# A nanobody against a PucR helix-turn-helix domain

The starting design was a nanobody (VHH) of 119 residues, modelled against the largely helical PucR C-terminal helix-turn-helix domain-containing protein from Pseudomonadota. All structures and binding effects described here came from prediction, with no laboratory measurement behind them.

Target sequence: MTQDARAAQHFVSETLGSLATASPILQKSLRVFLECGSNATEAAELLHSHRNTLLRRLEKAEELLPRPLRKCRLDVAAALEVLAWTQNEE

Starting nanobody: QVQLVESGGGLVQAGGSLRLSCTASGRTFSRLNVAWFRQAPGKEREFLATVNHSGTLIYYMDSVKGRFTISRDKGKNTVYLQMDSLKPEDTAVYYCTAIDLSYLYTRYWGQGTQVTVSS

Backbone model:
């Protein structure tokens, strides 16, 4: 593992806390929500889910964060993107 | 389907600069998150930087932060990687890659462009 990869893993773990190892659907739900400018209706459409199902998943994802989402939205969005690019998702 | 074409690679002296381009064909450019990777011979492919579809989220790995700049131009369906202060260890094939948000994060890869930095 390169020094960059270790630093990125550390950033992801510090930023996402328990969400970093939670189920992929929780990670994906929050990632897509943030990429839609926090628009739950648009995010639910992209995820092919009901809006209420998405909201429940977002609540669970936010509970796993070490800090309130409102205080670290850009960091959380960046960490979720780094997680997506650096994992072997297929 | 999306096709990605990299260009702008070449040979450059250490300390020099290059600007790579990644042009996307297809009607979904506005929904693409784009990243740059590179792979040197005998090494693992490594993630360098990403810009999201709206251009509002940008992340750089530490080894390139401050030297490389990623940007996008919606009018040309193109993402750029401006590489400054190049070092011999930056020698690699550079790939752009994209994730299409509309198709359950389907990932697309370009064919790569060679960058060679001589001392």
């Amino acid at each position: 593992m390169t020094q960059d990869a270790r630093a990125a893993q550390h950033f992801v773990s510090e930023t996402l806390g328990s969400l970093a190892t939670a189920s992929p659907i929780l990670q994906k739900s929050l990632r897509v929500f943030l990429e839609c400018g926090s628009n739950a209706t648009e995010a639910a459409e992209l995820l092919h889910s009901h809006r209420n199902t998405l909201l429940r998943r977002l609540e669970k994802a936010e509970e796993l964060l070490p800090r309130p989402l409102r205080k670290c939205r850009l960091d959380v969005a960046a960490a979720l993107e780094v997680l997506a690019w650096t994992q072997n998702e297929e | 389907q999306v096709q990605l074409v990299e260009s702008g690679g070449g040979l450059v002296q250490a300390g020099g600069s290059l600007r790579l381009s990644c042009t996307a064909s297809g009607r979904t450019f506005s929904r693409l998150n784009v990243a740059w990777f590179r792979q040197a011979p005998g090494k693992e492919r490594e993630f360098l930087a990403t810009v999201n579809h709206s251009g509002t989220l940008i992340y750089y790995m530490d080894s390139v932060k401050g030297r490389f700049t990623i940007s996008r131009d919606k009018g040309k369906n193109t993402v750029y990687l401006q590489m400054d202060s190049l070092k011999p260890e930056d020698t690699a094939v550079y790939y752009c890659t994209a994730i299409d948000l509309s198709y359950l994060y389907t990932r697309y890869w370009g064919q790569g462009t060679q960058v060679t930095v001589s001392s």

Numbering is sequential along each chain and follows no antibody scheme. The nanobody gathered Ala35, Phe37, Phe47, Thr50, Thr97, Ile99 and Arg107 around the target's Trp85. Its CDR2 lay along the target's Ala77, Ala78, Glu81 and Val82, while CDR3 reached across to target Lys28, Arg31 and Val32. Framework residues Met61 and Ser63 met the target near Asp4.

Each mutant was built on and compared with the reference, meaning the best design up to that point, initially the starting nanobody. Mutated residues always belong to the binder.

## Leucine in place of Ala35, glutamine in place of Tyr105

Ala35 in CDR1 sat against the target's Trp85. Tyr105 in CDR3 lay on target Lys28, Arg31 and Val32 and hydrogen-bonded to Glu35. Once these mutations were made, the predicted interaction was undermined.

The pose shifted. Leu35 moved onto target Val82, Gln105 formed a backbone hydrogen bond with target Asn88, and the binder's Phe47 and Thr50 left Trp85. That rearrangement may explain the loss, though neither mutation could be blamed individually.

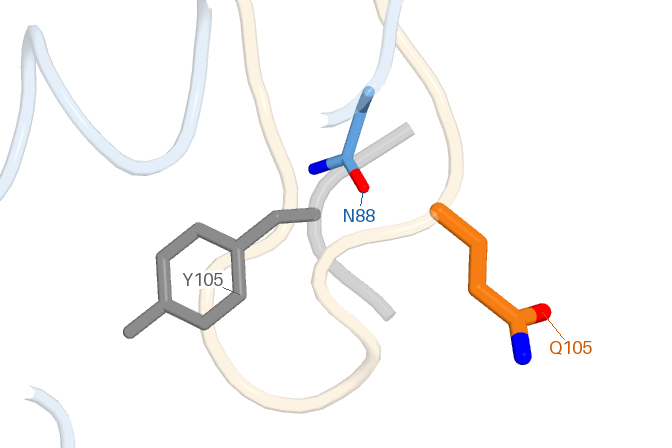
Glutamine in place of Tyr105 near target Asn88, with the old binder laid onto the new pose (old side chain gray, new one orange, target residues blue). These views use one predicted model apiece and draw its polar contacts as dashes; the text counts only contacts that most of the models share.

## Leucine in place of Ala35

This mutant changed only the small residue touching the target's Trp85. When leucine was put there, predicted affinity fell sharply. No reliable pose emerged, suggesting that the tryptophan needed the space alanine left open.

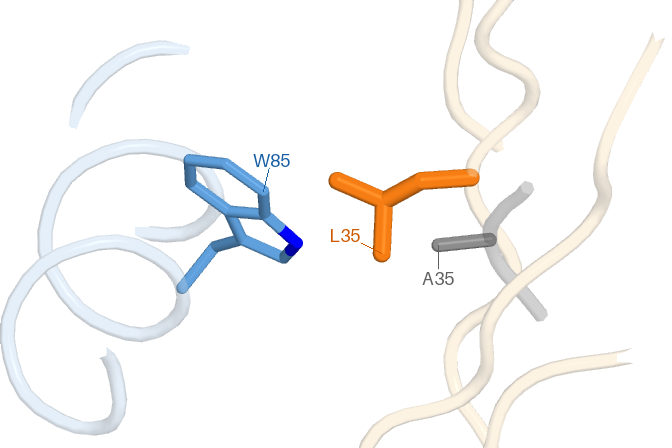
Leucine in place of Ala35, with target Trp85.

## Tyrosine in place of Asn33, valine in place of Ala35

Asn33 in CDR1 hydrogen-bonded to the target's Glu35 and Glu81, close to where Ala35 met Trp85. With tyrosine and valine here, the binder was expected to bind far less avidly. The complex could not be modelled with confidence. Both side chains grew, so crowding at either position was plausible.

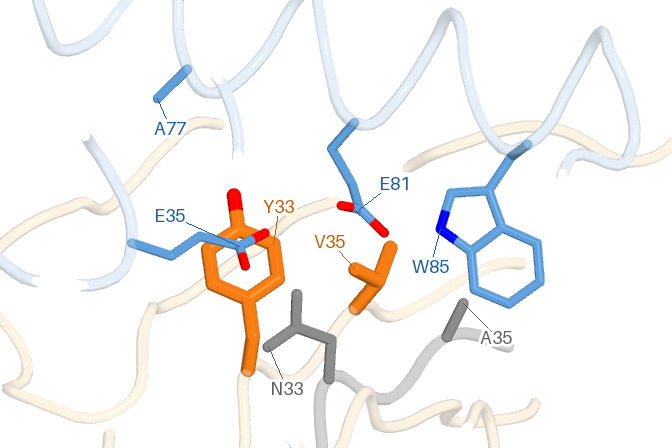
Tyrosine in place of Asn33 and valine in place of Ala35, with target Glu35, Glu81 and Trp85.

## Phenylalanine in place of Tyr105

This mutation kept the ring that lay on target Lys28, Arg31 and Val32 but removed the hydroxyl that bonded to Glu35. The mutant was predicted to be about indistinguishable from the reference, which stayed in place. Phe105 rested on target Lys28, Val32 and Leu47, so the hydrogen bond was apparently dispensable or offset by the new packing.

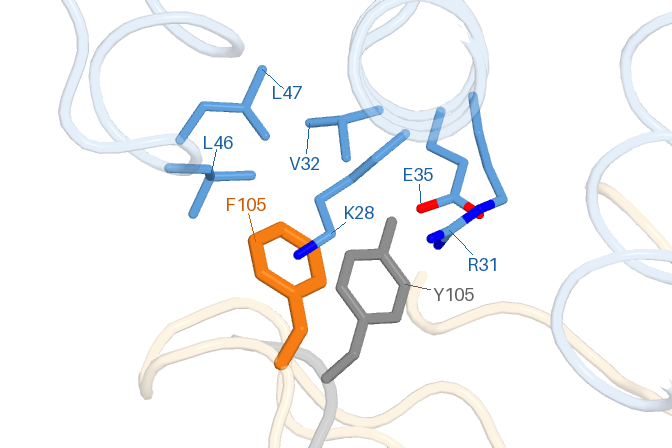
Phenylalanine in place of Tyr105, among target Lys28, Arg31, Val32, Glu35 and Leu47.

## Threonine in place of Ile99, isoleucine in place of Arg107

Both original CDR3 residues leaned on the target's Trp85, and Arg107 also hydrogen-bonded to the backbone of target Ala84. The mutant's modelled grip was much looser than before. Its placement was uncertain. Threonine offers less nonpolar surface and isoleucine has no side-chain hydrogen bond donor, so either could have mattered.

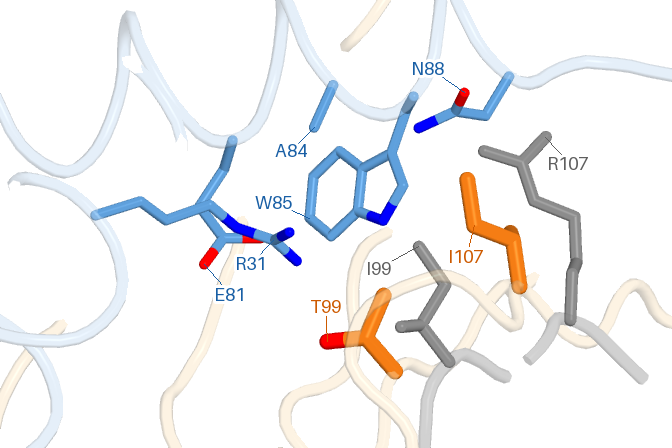
Threonine in place of Ile99 and isoleucine in place of Arg107, with target Ala84 and Trp85.

## Phenylalanine in place of Ala35, leucine in place of Arg107

Ala35 and Arg107 both touched the target's Trp85, with the arginine also bonding to Ala84. Once both were replaced, the computed interaction was badly undermined. There was no dependable pose. Crowding at position 35 would fit the earlier mutants, but the loss of arginine could not be separated from it.

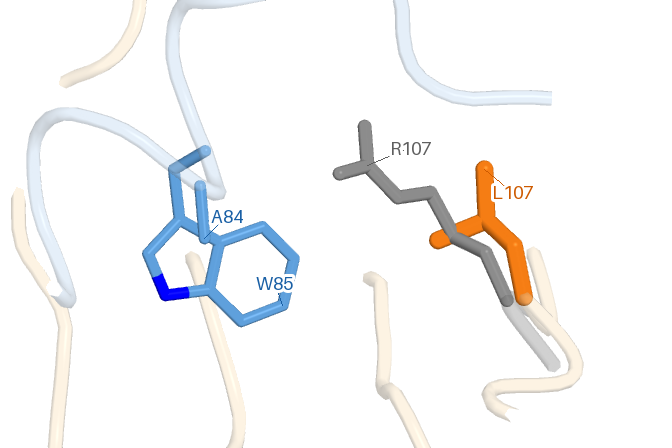
Leucine in place of Arg107 near target Ala84 and Trp85, with the mutant laid onto the earlier pose.

## Phenylalanine in place of Leu104

Leu104 in CDR3 only grazed the target's Lys28. When phenylalanine was put in, predicted affinity fell. The ring made the same marginal contact, so the contacts did not explain the decline.

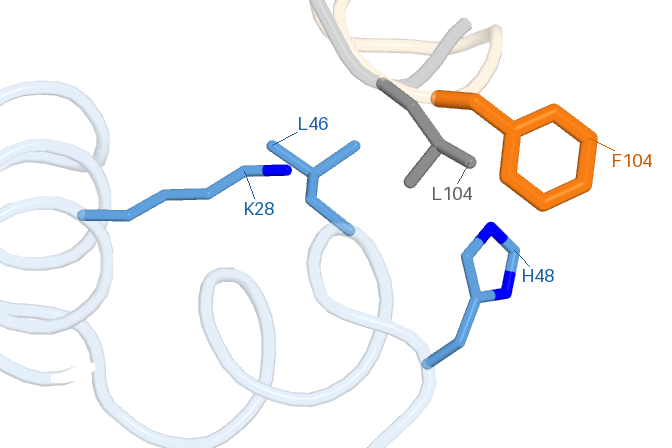
Phenylalanine in place of Leu104, with target Lys28, Leu46 and His48.

## Tryptophan in place of Leu57

Leu57 in CDR2 fitted against the target's Ala77, Ala78 and Glu81. With tryptophan there, the binder was predicted to bind far less avidly. No convincing pose was found. Alanines leave a helix face fairly flat, and a large, rigid ring may have held the nanobody away from it.

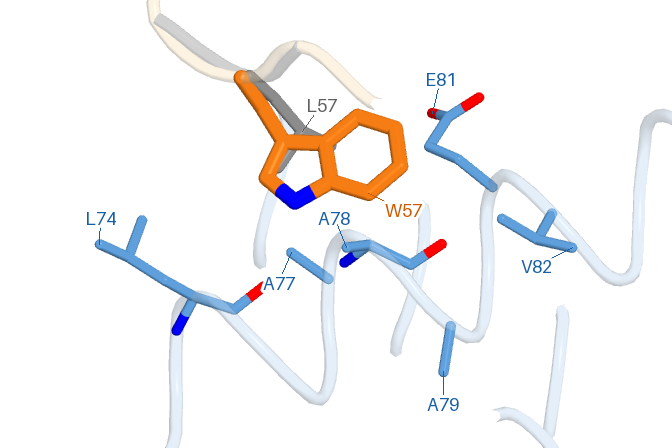
Tryptophan in place of Leu57 near target Ala77, Ala78 and Glu81, with the mutant laid onto the earlier pose.

## Phenylalanine in place of Tyr59

Tyr59 in CDR2 covered the target's Phe11 and Val82. Without its hydroxyl, the mutant was predicted to be looser than the reference. Phe59 kept the same partners, leaving the preference for tyrosine unexplained.

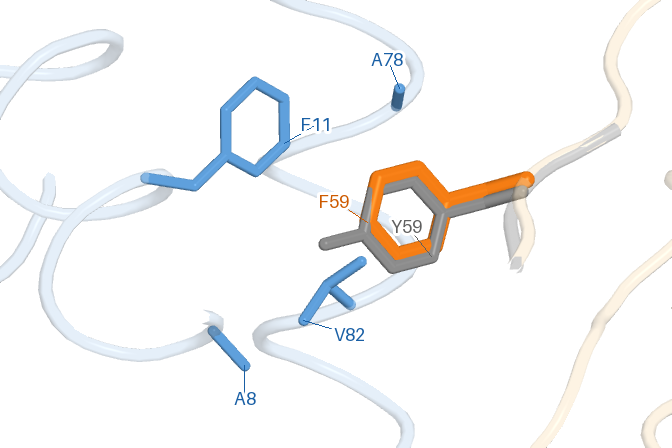
Phenylalanine in place of Tyr59, with target Phe11 and Val82.

## Phenylalanine in place of Leu57

This mutation set a smaller aromatic than tryptophan where leucine met target Ala77, Ala78 and Glu81. The mutant's computed grip was much looser than the reference's. The pose was again unreliable, consistent with a site poorly shaped for rings.

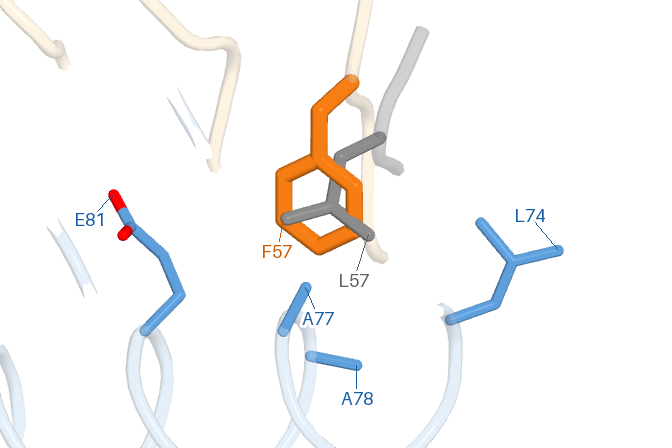
Phenylalanine in place of Leu57, with target Ala77, Ala78 and Glu81.

## Valine in place of Asn33

Here the asparagine that bonded to target Glu35 and Glu81 was changed by itself. Once valine was introduced, the predicted interaction was severely undermined. No trustworthy pose remained. Valine is similar in size but nonpolar, which suggested that this acidic spot needed a compact hydrogen bond donor.

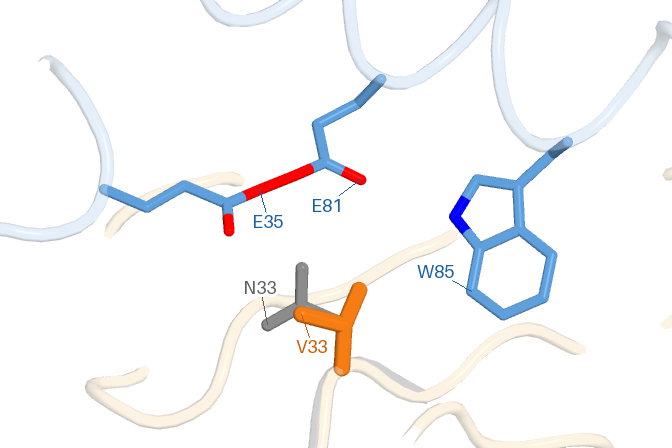
Valine in place of Asn33 near target Glu35 and Glu81, with the mutant laid onto the earlier pose.

## Glutamate in place of Arg31, methionine in place of Leu57

The binder's Arg31 in CDR1 brushed target Leu46, while Leu57 sat on target Ala77, Ala78 and Glu81. When both mutations were put in, predicted affinity dropped.

The nanobody adopted a different pose, with Glu31 skimming target Leu74 and Met57 lying on target Ala8, Phe11 and Val82. Either the charge reversal or the more flexible methionine could have displaced it.

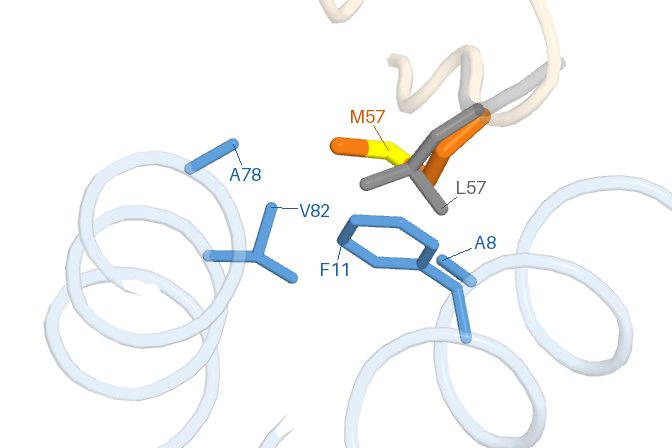
Methionine in place of Leu57 near target Ala8, Phe11 and Val82, with the old binder laid onto the new pose.

## Alanine in place of Leu57

This mutation shortened the side chain spanning target Ala77, Ala78 and Glu81. With alanine, the binder was expected to bind less avidly. Ala57 reached only Ala77, and new packing of the binder's His53 on target Glu35 did not compensate. Leucine seemed to fill a space that alanine left open and aromatics fitted badly.

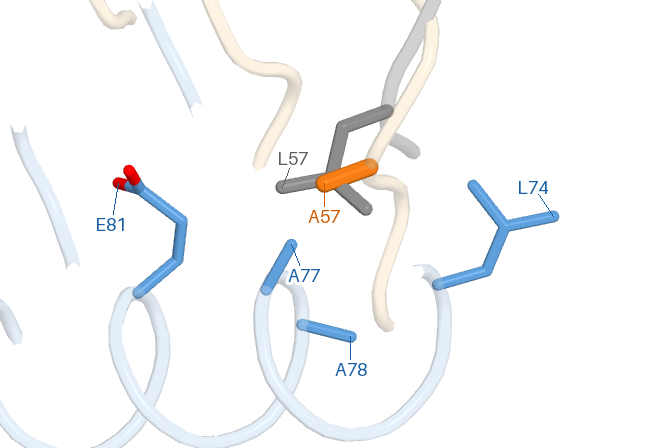
Alanine in place of Leu57, with target Ala77, Ala78 and Glu81.

## Phenylalanine in place of Val34, valine in place of Arg107

Val34 in CDR1 had little contact with target Trp85, whereas Arg107 lay against it and bonded to Ala84. The mutant was predicted to be far looser than the reference. It had no credible pose. Position 34 usually points into the nanobody core, where a ring could disturb the fold, but losing Arg107 was also a possible cause.

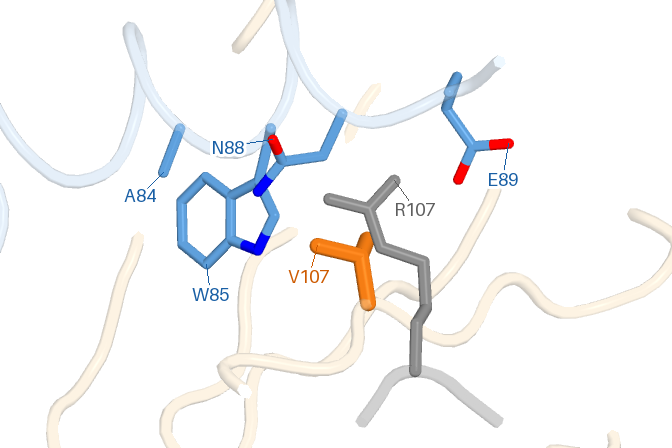
Valine in place of Arg107, with target Ala84 and Trp85.

## Arginine in place of His53

His53 in CDR2 hydrogen-bonded to the backbone of the target's Glu35. The arginine mutant's predicted grip was much tighter than before, and it became the reference.

Arg53 formed salt bridges with target Glu35 and Glu42, as well as packing and a backbone hydrogen bond with Glu35. The binder's Asn52 also engaged Glu35, while Asn33 lost its bond to that residue. Arginine is longer than histidine and dependably positive, which probably suited this acidic patch.

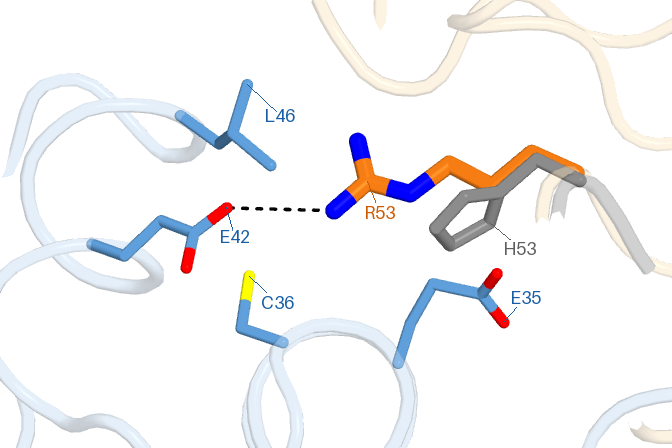
Arginine in place of His53, with target Glu35 and Glu42.

## Arginine in place of Thr50

Thr50 in CDR2 both touched and hydrogen-bonded to the target's Trp85. Once arginine was added here to the Arg53 reference, the modelled interaction was heavily undermined. The binder could not be placed confidently. Despite nearby target glutamates, there was probably no room for a long charged side chain beside the tryptophan.

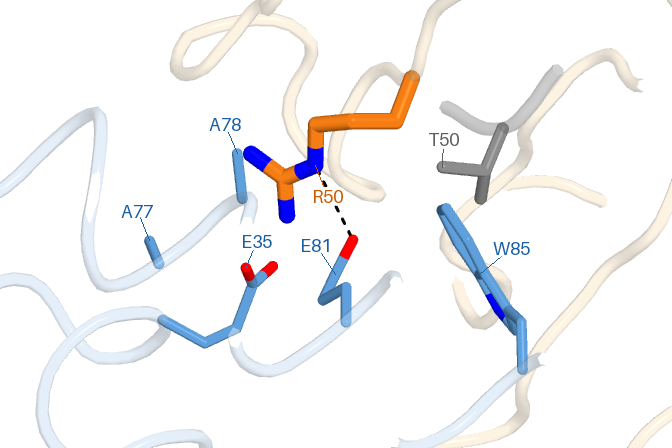
Arginine in place of Thr50, with target Glu35, Glu81 and Trp85.

## Arginine in place of Ile99, proline in place of Thr106

In CDR3, Ile99 rested on the target's Trp85, and Thr106 had no consistent target contact. When these mutations were put in, predicted affinity rose. Both joined Arg53 in the new reference.

Arg99 still lay on Trp85, and added a hydrogen bond to the backbone of target Ala84 and a salt bridge with target Glu89. Pro106 made no stable contact. The binder's Ser102 and Tyr103 engaged target Lys28 and Arg31, respectively, while Arg53 lost some contact with Glu35 and Leu57 left target Leu74. Arginine's combination of nonpolar stem and charged tip may have helped, as may proline's stiffening of the loop. Neither was tested alone.

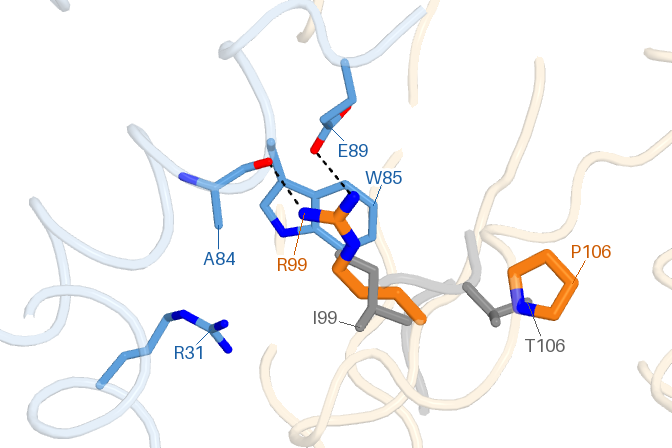
Arginine in place of Ile99 and proline in place of Thr106, with target Ala84, Trp85 and Glu89.

## Phenylalanine in place of Leu57, alongside Arg53, Arg99 and Pro106

In this reference, Leu57 touched the target's Ala77 and Ala78. With phenylalanine, the binder was predicted to bind much less avidly. This time the ring was placed on those alanines and on Glu81. The contacts did not explain the loss, although it agreed with the earlier aromatic mutants.

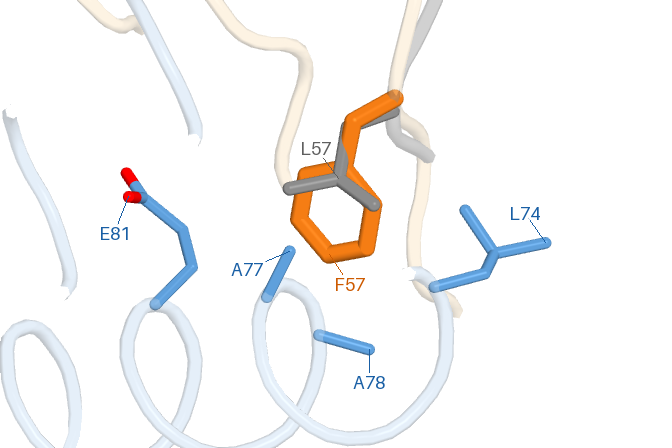
Phenylalanine in place of Leu57, beside target Leu74, Ala77, Ala78 and Glu81.

## Asparagine in place of Leu104

Leu104 now lay against the target's His48. The asparagine mutant was predicted to be tighter than the reference and replaced it.

Asn104 rested on target Lys28 and hydrogen-bonded to target Arg31, with which the binder's Tyr103 traded packing for a backbone hydrogen bond. Arg99 lost its bond to target Ala84 and gained a salt bridge with Glu81, though it also approached the like-charged Arg31. Arg107 came off Trp85. A small polar amide probably suited this basic surface better than leucine or phenylalanine.

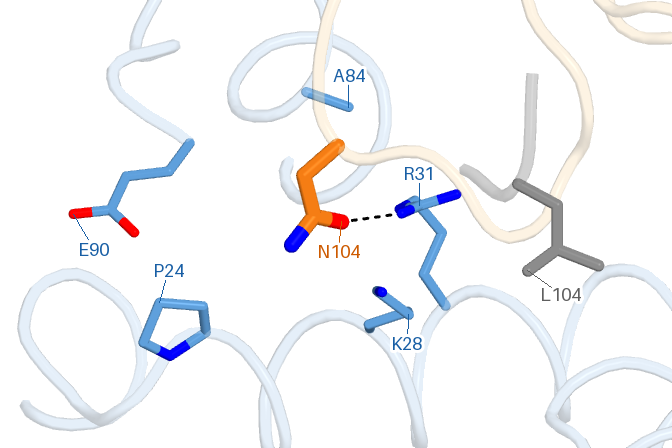
Asparagine in place of Leu104 near target Lys28 and Arg31, with the old binder laid onto the new pose.

## The resulting design

The best design overall carried Arg53, Arg99, Asn104 and Pro106. It was predicted to bind far better than the starting nanobody, and its interface was modelled with confidence. In it, Arg53 paired with target Glu42, and Pro106 touched target Trp85.

Final nanobody: QVQLVESGGGLVQAGGSLRLSCTASGRTFSRLNVAWFRQAPGKEREFLATVNRSGTLIYYMDSVKGRFTISRDKGKNTVYLQMDSLKPEDTAVYYCTARDLSYNYPRYWGQGTQVTVSS

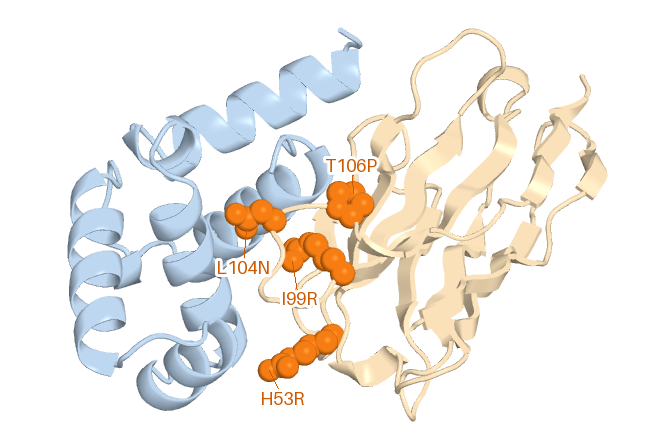
The whole final complex, with the target pale blue, the binder pale orange and side chains that differ from the start as orange spheres.

## What the target wants from a binder

The predictions favored a close fit around the target's Trp85, with small residues at binder positions 35 and 50 and the aromatic Phe37 and Phe47 alongside. Every mutant that enlarged position 35 or 50 lost predicted affinity.

Along the target's Ala77, Ala78, Phe11 and Val82, they favored leucine at binder position 57 and tyrosine at 59. Aromatics at 57 were especially costly, and alanine appeared too small.

The target's glutamates favored donors and positive charge where space allowed: binder Asn33 toward Glu81, Asn52 toward Glu35 and Arg53 toward Glu42, the last being the clearest single gain. Arg99, spanning Trp85 and Glu81, was supported only together with Pro106.

Near target Lys28 and Arg31, the predictions favored a small polar residue at binder position 104, and accepted either tyrosine or phenylalanine at 105. They argued against valine at 33 and phenylalanine at 104. Nonpolar replacements for Arg107 also deserve caution, although each was tested only alongside another mutation.